Editing a nanobody against Ypar27

The surface we are looking at belongs to Ypar27, a protein from Gammaproteobacteria. The starting nanobody covered a stretch of strand with acidic residues at one end, the tip of a helix with the loop that follows it, and a patch near the end of the chain.

Here is the target sequence: MGRYDGPHFSTENEDVVSIWVATCPLTEIPDEYFEDNHDENDDTPFNQFSSDFGFGYYDHDLVEANRSENSKATSLTELLQPMSYSQSFLAKATQLADSLQIKESSYIFILYNFKYCQKTTGISESKYMRFLGVFPYVRAS

And here is the starting nanobody: DVQLQESGGGLVQAGGSLRLSCAASGSILSLKVIGWWRQAPGKEREFVARIYRDGITELADSVKGRFTISIDSAENTLALQMNRLKPEDTAVYYCFAVSRTLYWGQGTQVTVSS

The two are predicted to dock like this:
Amino acid sequence: MGRYDGPHFSTENEDVVSIWVATCPLTEIPDEYFEDNHDENDDTPFNQFSSDFGFGYYDHDLVEANRSENSKATSLTELLQPMSYSQSFLAKATQLADSLQIKESSYIFILYNFKYCQKTTGISESKYMRFLGVFPYVRAS
Amino acid sequence: DVQLQESGGGLVQAGGSLRLSCAASGSILSLKVIGWWRQAPGKEREFVARIYRDGITELADSVKGRFTISIDSAENTLALQMNRLKPEDTAVYYCFAVSRTLYWGQGTQVTVSS
Repeated sequence: MGRYDGPHFSTENEDVVSIWVATCPLTEIPDEYFEDNHDENDDTPFNQFSSDFGFGYYDHDLVEANRSENSKATSLTELLQPMSYSQSFLAKATQLADSLQIKESSYIFILYNFKYCQKTTGISESKYMRFLGVFPYVRAS
Repeated sequence: DVQLQESGGGLVQAGGSLRLSCAASGSILSLKVIGWWRQAPGKEREFVARIYRDGITELADSVKGRFTISIDSAENTLALQMNRLKPEDTAVYYCFAVSRTLYWGQGTQVTVSS
């Protein structure tokens, strides 16, 4: 088996971000959860995070993550605001999070040009992370 | 992973100019975005300016027309040219960069006297 056999969510022609938020303090997430297995084998998910959410691959160059200070939860606005092109998606992301009663987190993980589909995977949450949503972004906003 | 070091802050009278620099430990061109935030006493940190890997720049409305952001790839530094400074520009200015994660410098004080 020369390649990962599960769903692929990377997209080159659609400027969207997929956003995950931690549901626990960052200190409770294993250090290796987001760390790549630096194995040369492309038949397995990159890391436990991608395995938990039912996909194998993403472009590491298109990852952005942020953490709160001292692992204390802080507002999603504070976590998302420094992210690339956030002006164009911040309001929609925080509005959705508010509707789901997700006011704060200790850690966010964002994949650019990646259109996660929980309908395909059946997965919205792992032990440590919750998928928030997919949001269009604009490079020059 | 990425270490950022600001320089160029100081005391300046209103209407004056300052140029801030930020040196990065790795290649600045490998970063997705690099830029500046600032924090005045008792206020939240606020965005000032950033430049993306593809050359697109963004500036906060409060500094448009007065501040210019640029990269000197030969010196591997980010610069912020601040003109027509006002007392409300008084803050600690932080270099920040995004690669896979966020990196912040230690900050440099800018004080604009009236």

Numbering runs sequentially along each chain, with no antibody scheme. All the structures and binding effects here were computed rather than measured, so they may be mistaken. Each variant was made from the working design, meaning the best one so far, and compared with it.

1. We begin with Y52D, in CDR2. This variant was predicted to bind far more weakly than the starting design and was set aside. The binder's Tyr52 had rested against the target's Ser84 and Tyr85 and hydrogen-bonded to the backbone of Tyr85. With aspartate, the complex could not be modelled reliably, so there were no new contacts to read. A short, charged side chain was presumably a poor substitute for a broad ring.

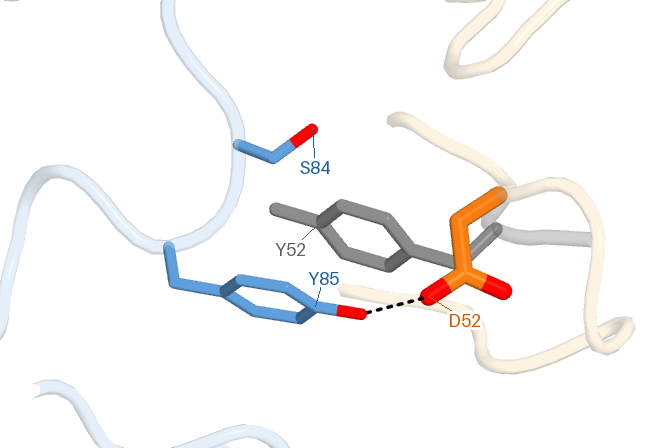
Y52D beside target Ser84 and Tyr85, with the old side chain in gray, the new one in orange and the target's residues in blue. Here and below, any dashes link polar atoms that lie close in one sampled model; a bond that most other predictions lack is treated as absent in the text.

2. Against the working design, the T101E variant won on predicted affinity and was carried forward. In CDR3, threonine had only grazed the target's Ala65, whereas glutamate formed a salt bridge with Arg67 on the same strand. Meanwhile, the binder's Arg100 lost its hydrogen bond to the backbone of target Phe34. The gain may have come from the charge pairing, from removing an ill-suited threonine, or from both.

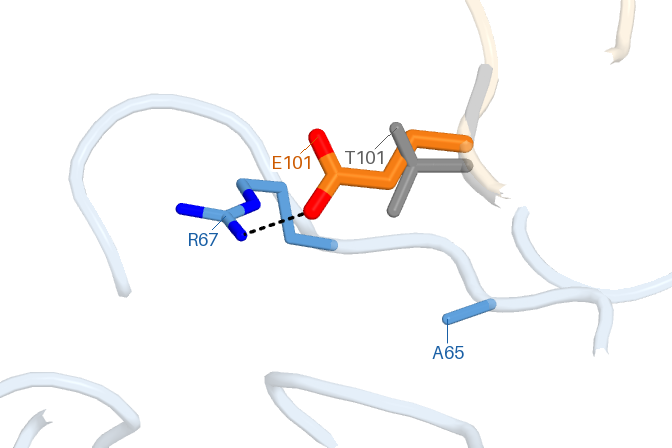
T101E with target Ala65 and Arg67.

3. Now, when it came to Y52I, modelled binding got worse, and tyrosine stayed. Isoleucine still lay against target Ser84 and Tyr85, but its side chain could not hydrogen-bond to the Tyr85 backbone. Elsewhere, the binder's Val33, Arg53 and Arg100 picked up contacts, while its Lys32 lost a hydrogen bond to target Asp61. Nonpolar contact alone apparently did not replace what tyrosine offered.

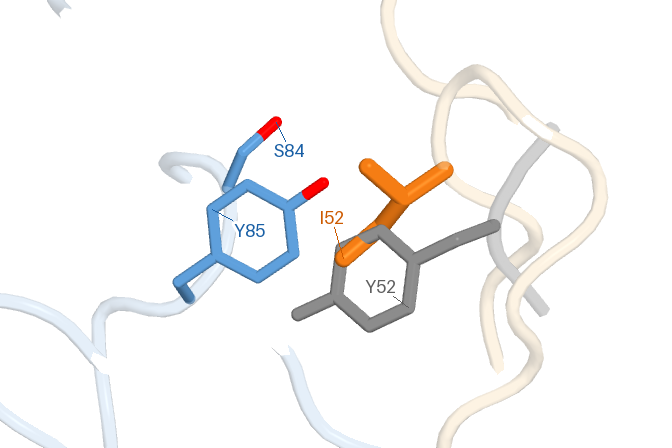
Y52I with target Ser84 and Tyr85.

4. Next came L102A, in CDR3. This variant was predicted to bind more strongly and became the working design. Leucine had touched target Asn66 and Pro82. Alanine kept the Asn66 contact and made a main-chain hydrogen bond with the backbone of target Ala65. The binder's Trp104 settled against Pro82, although its Arg50 lost a hydrogen bond to the backbone of target Gln81. The smaller side chain may have let CDR3 lie closer to the strand.

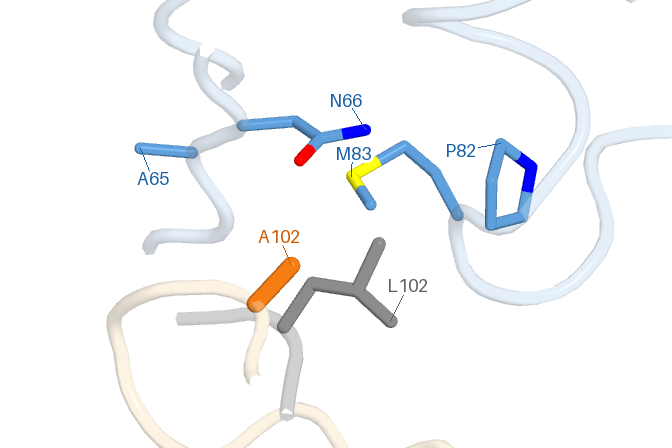
L102A with target Ala65, Asn66, Pro82 and Met83.

5. Against the working design, the R50E variant lost heavily on predicted affinity and was dropped. This CDR2 arginine had only brushed target Gln81, Pro82, Met83, Ser86 and Gln87. Glutamate made no lasting contact, while the binder's Glu101 gained one with target Ala65. Such faint contacts hardly explained so large a loss, though reversing a charge near a largely acidic target may have been costly.

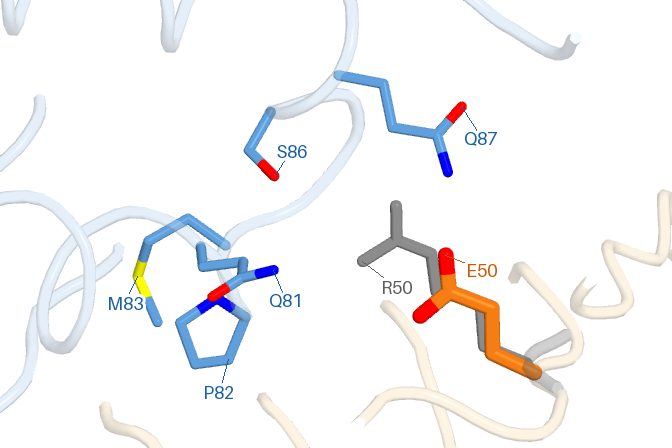
R50E with target Gln81, Pro82, Met83, Ser86 and Gln87.

6. With Y52K, computed binding got much worse, and the edit was discarded. Lysine lay along target Tyr85 and hydrogen-bonded to the backbone of Ser84, where tyrosine had bonded to that of Tyr85. The binder's Val33 gained contact with Ser84, but its Arg53 lost a salt bridge to target Asp61. Taken with aspartate and isoleucine, this suggested that the target loop preferred a flat, uncharged ring bearing a hydroxyl.

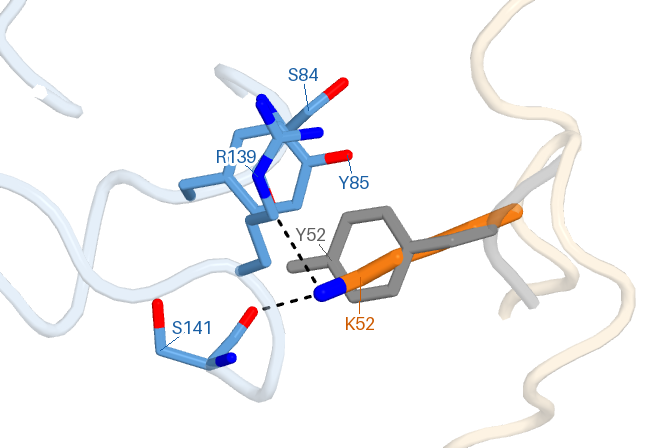
Y52K with target Ser84, Tyr85, Arg139 and Ser141.

7. V98I, in CDR3, was evaluated next. This variant was predicted to bind more strongly, so the edit joined T101E and L102A in the working design. Valine had leaned on the target's Glu64, and isoleucine kept that contact while also reaching target Met83. Its extra carbon plausibly filled a little space between strand and loop.

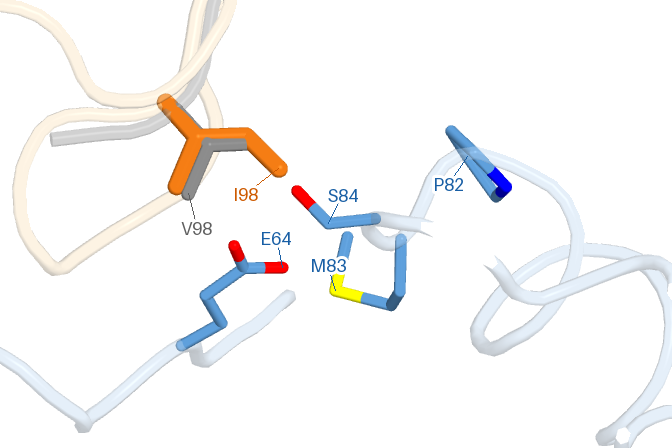
V98I with target Glu64, Pro82, Met83 and Ser84.

8. Against the working design, the E58D variant tied on predicted affinity and was not kept. In CDR2, glutamate had rested on target Ala140, while the shorter aspartate only skimmed Ser141. With the charge preserved, that contact with the target's tail seemed to matter little.

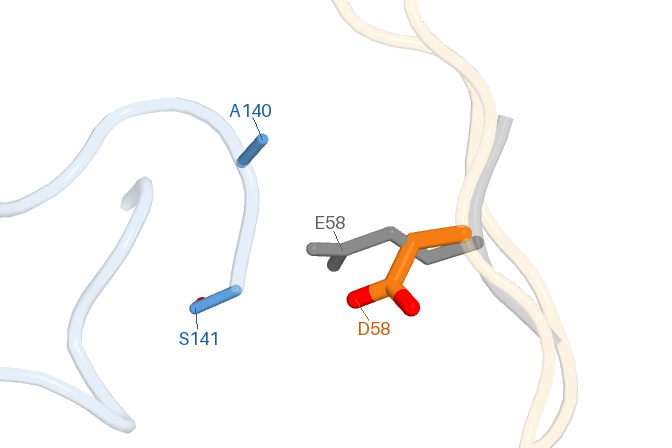
E58D with target Ala140 and Ser141.

9. When it came to R53G, also in CDR2, modelled binding stayed where it was, and arginine remained. Glycine gave up the salt bridge to target Asp61 and made no stable contact in its place. Perhaps the bridge earned little more than it cost to draw the charges away from water.

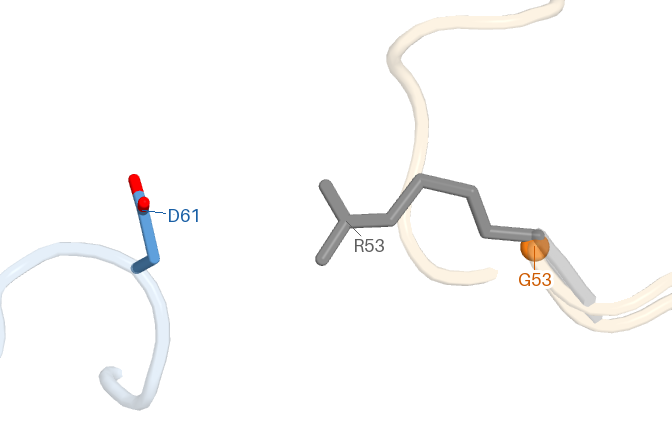
R53G with target Asp61.

10. Then came E101R. This variant was predicted to bind far more weakly than the working design and was rejected. Glutamate had paired with target Arg67 and had both touched and hydrogen-bonded to target Tyr107. Arginine merely grazed target Ala65, and a new salt bridge from binder Arg45 to target Glu69 did not make up the loss. A long, positive side chain was probably repelled by Arg67.

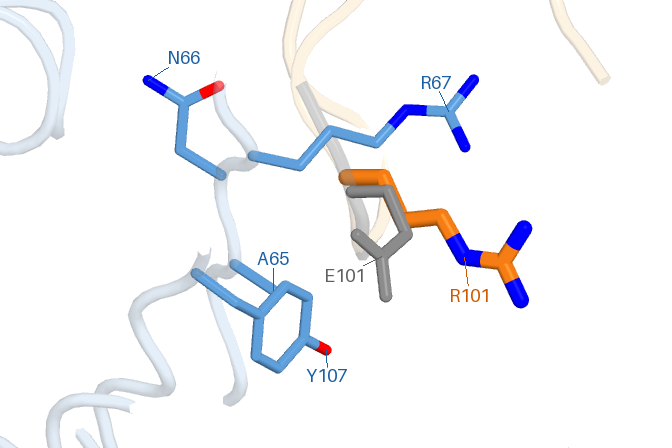
E101R with target Ala65, Asn66, Arg67 and Tyr107.

11. Against the working design, the S99T variant lost on predicted affinity, so serine stayed. At this CDR3 position both residues made only glancing contact with target Val63, which left the result unexplained. Threonine's branching next to the backbone might have disturbed the loop's shape.

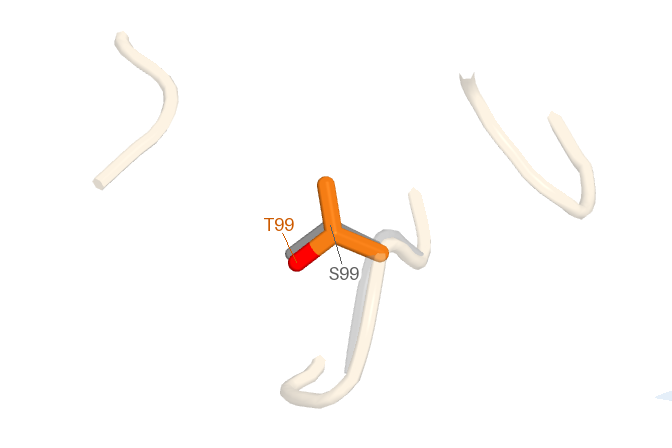
S99T, with no target residue near enough to be drawn.

12. With S99L, computed binding held level, and the working design was unchanged. Leucine, like serine, scarcely reached target Val63. Since leucine is larger than threonine but branches farther out, size alone was unlikely to have been threonine's problem.

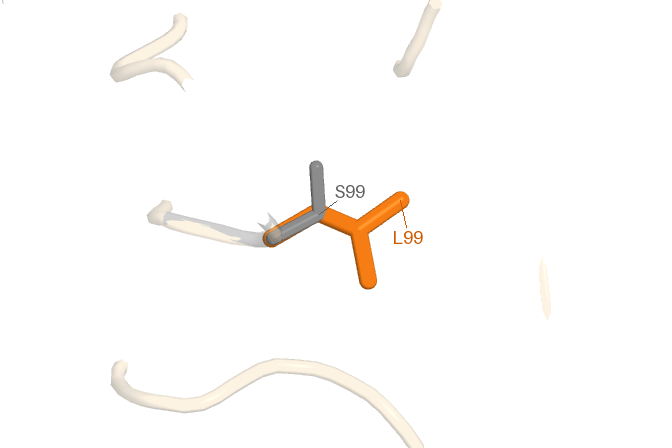
S99L, with no target residue close enough to appear.

13. We move to R100Y, in CDR3. This variant was predicted to bind about as strongly as the working design and was not adopted. Tyrosine kept arginine's contact with target Val63 and its main-chain hydrogen bond with Ala65, and it also reached target Phe109. Binder Arg45 paired with target Glu69 and binder Glu101 touched Ala65, but binder Lys32 lost its hydrogen bond to target Asp61. The gains and the loss may have cancelled.

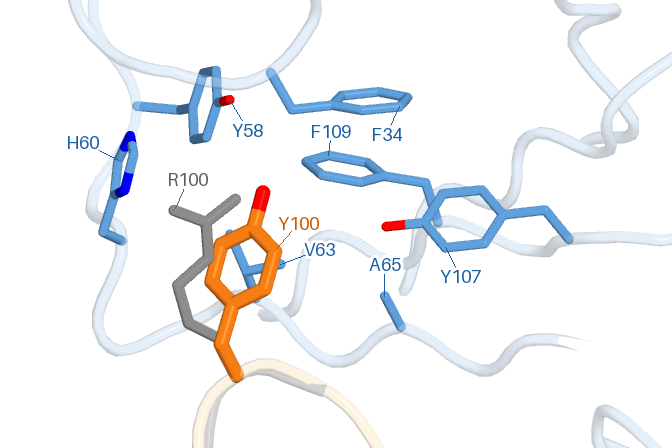
R100Y with target Phe34, Tyr58, His60, Val63, Ala65, Tyr107 and Phe109.

14. Against the working design, the K32L variant lost by a wide margin on predicted affinity, and lysine was retained. From CDR1, lysine had lain against target Asp61 and Glu64 and donated a hydrogen bond to the Asp61 backbone. Leucine only brushed those residues and Val63. This acidic patch probably favored a positive hydrogen-bond donor over a hydrocarbon.

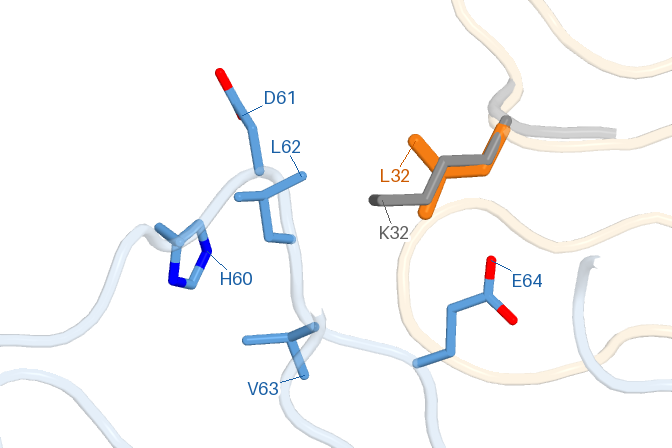
K32L with target His60, Asp61, Leu62, Val63 and Glu64.

15. Now, for R100F, modelled binding was essentially unchanged, and arginine stayed. Like tyrosine, phenylalanine preserved the contacts with target Val63 and Ala65 and added Phe109. Again binder Glu101 touched Ala65, and binder Lys32 lost its hydrogen bond to target Asp61. An aromatic ring seemed to fit here without any net benefit.

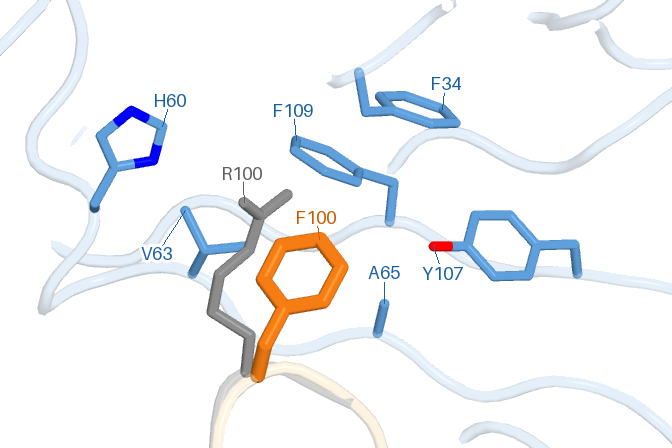
R100F with target Phe34, His60, Val63, Ala65, Tyr107 and Phe109.

16. E101F was evaluated next. This variant was predicted to bind more weakly than the working design and was set aside. The ring lay against target Ala65 and Tyr107, but glutamate's salt bridge to Arg67 and hydrogen bond to Tyr107 were gone. A bulky group with nothing to offer those polar neighbors may have been a poor fit.

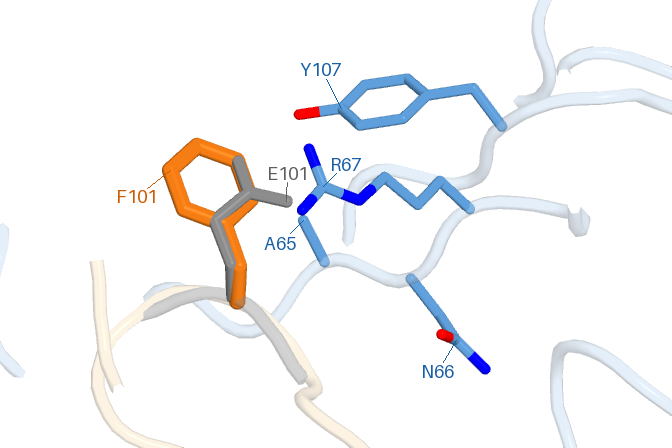
E101F with target Ala65, Asn66, Arg67 and Tyr107.

17. Against the working design, the R100Q variant drew level on predicted affinity and was not carried forward. Glutamine kept the contact with target Val63 and the main-chain bond with Ala65, and added a hydrogen bond to the backbone of target His60. Binder Arg45 also paired with target Glu69. The contacts shared by every residue tried here seemed to matter more than the tip of the side chain.

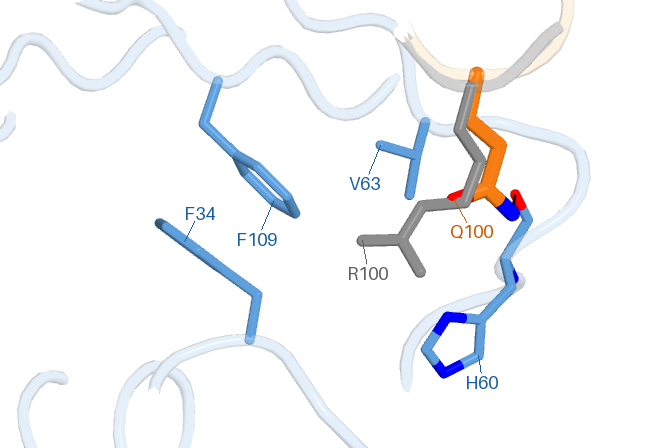
R100Q with target Phe34, His60, Val63 and Phe109.

18. When it came to E101G, computed binding stayed about where it was, and glutamate remained. Glycine lost the contacts with target Arg67 and Tyr107 and only skimmed Ala65, so the contacts did not explain the tie. The salt bridge was evidently dispensable. Glycine's backbone freedom may have compensated in a way that threonine, arginine and phenylalanine could not.

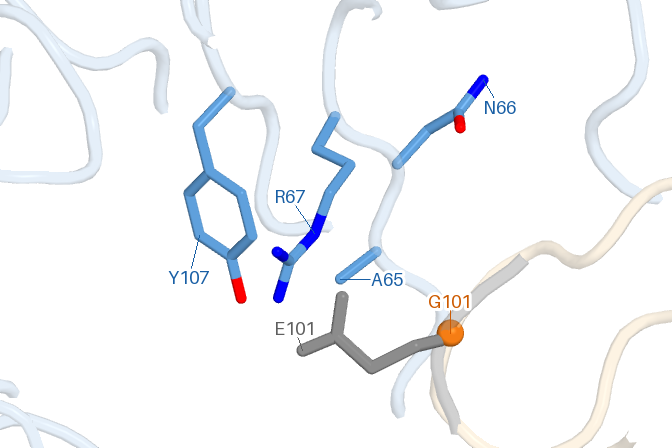
E101G with target Ala65, Asn66, Arg67 and Tyr107.

The best design overall carried T101E, L102A and V98I, all in CDR3. It was predicted to bind far better than the starting nanobody, and its interface was modelled with confidence.

Here is its sequence: DVQLQESGGGLVQAGGSLRLSCAASGSILSLKVIGWWRQAPGKEREFVARIYRDGITELADSVKGRFTISIDSAENTLALQMNRLKPEDTAVYYCFAISREAYWGQGTQVTVSS

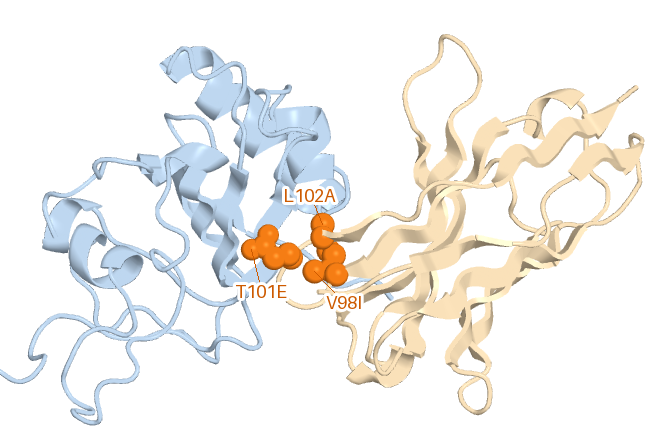
The whole final complex, with the target in pale blue, the binder in pale orange and the side chains that differ from the start as orange spheres.

So what did this target want from a binder? In CDR1 and CDR2, the predictions favored keeping Lys32 against the target's acidic Asp61 and Glu64, Tyr52 against its Ser84 and Tyr85, and Arg50 despite its faint contacts. In CDR3 they favored a close fit along the target strand: isoleucine at 98 to reach Met83, a small alanine at 102 with its backbone paired to Ala65, and glutamate at 101 facing Arg67 and Tyr107, although glycine served about as well. The binder's Trp37, Phe96 and Trp104 gathered around target Pro82, but were never edited.

Binder positions 53, 58 and 100 tolerated the edits tried, and 99 accepted leucine. The predictions argued against replacing the ring at 52, or placing leucine at 32, a negative charge at 50, threonine at 99, or a positive or bulky nonpolar side chain at 101.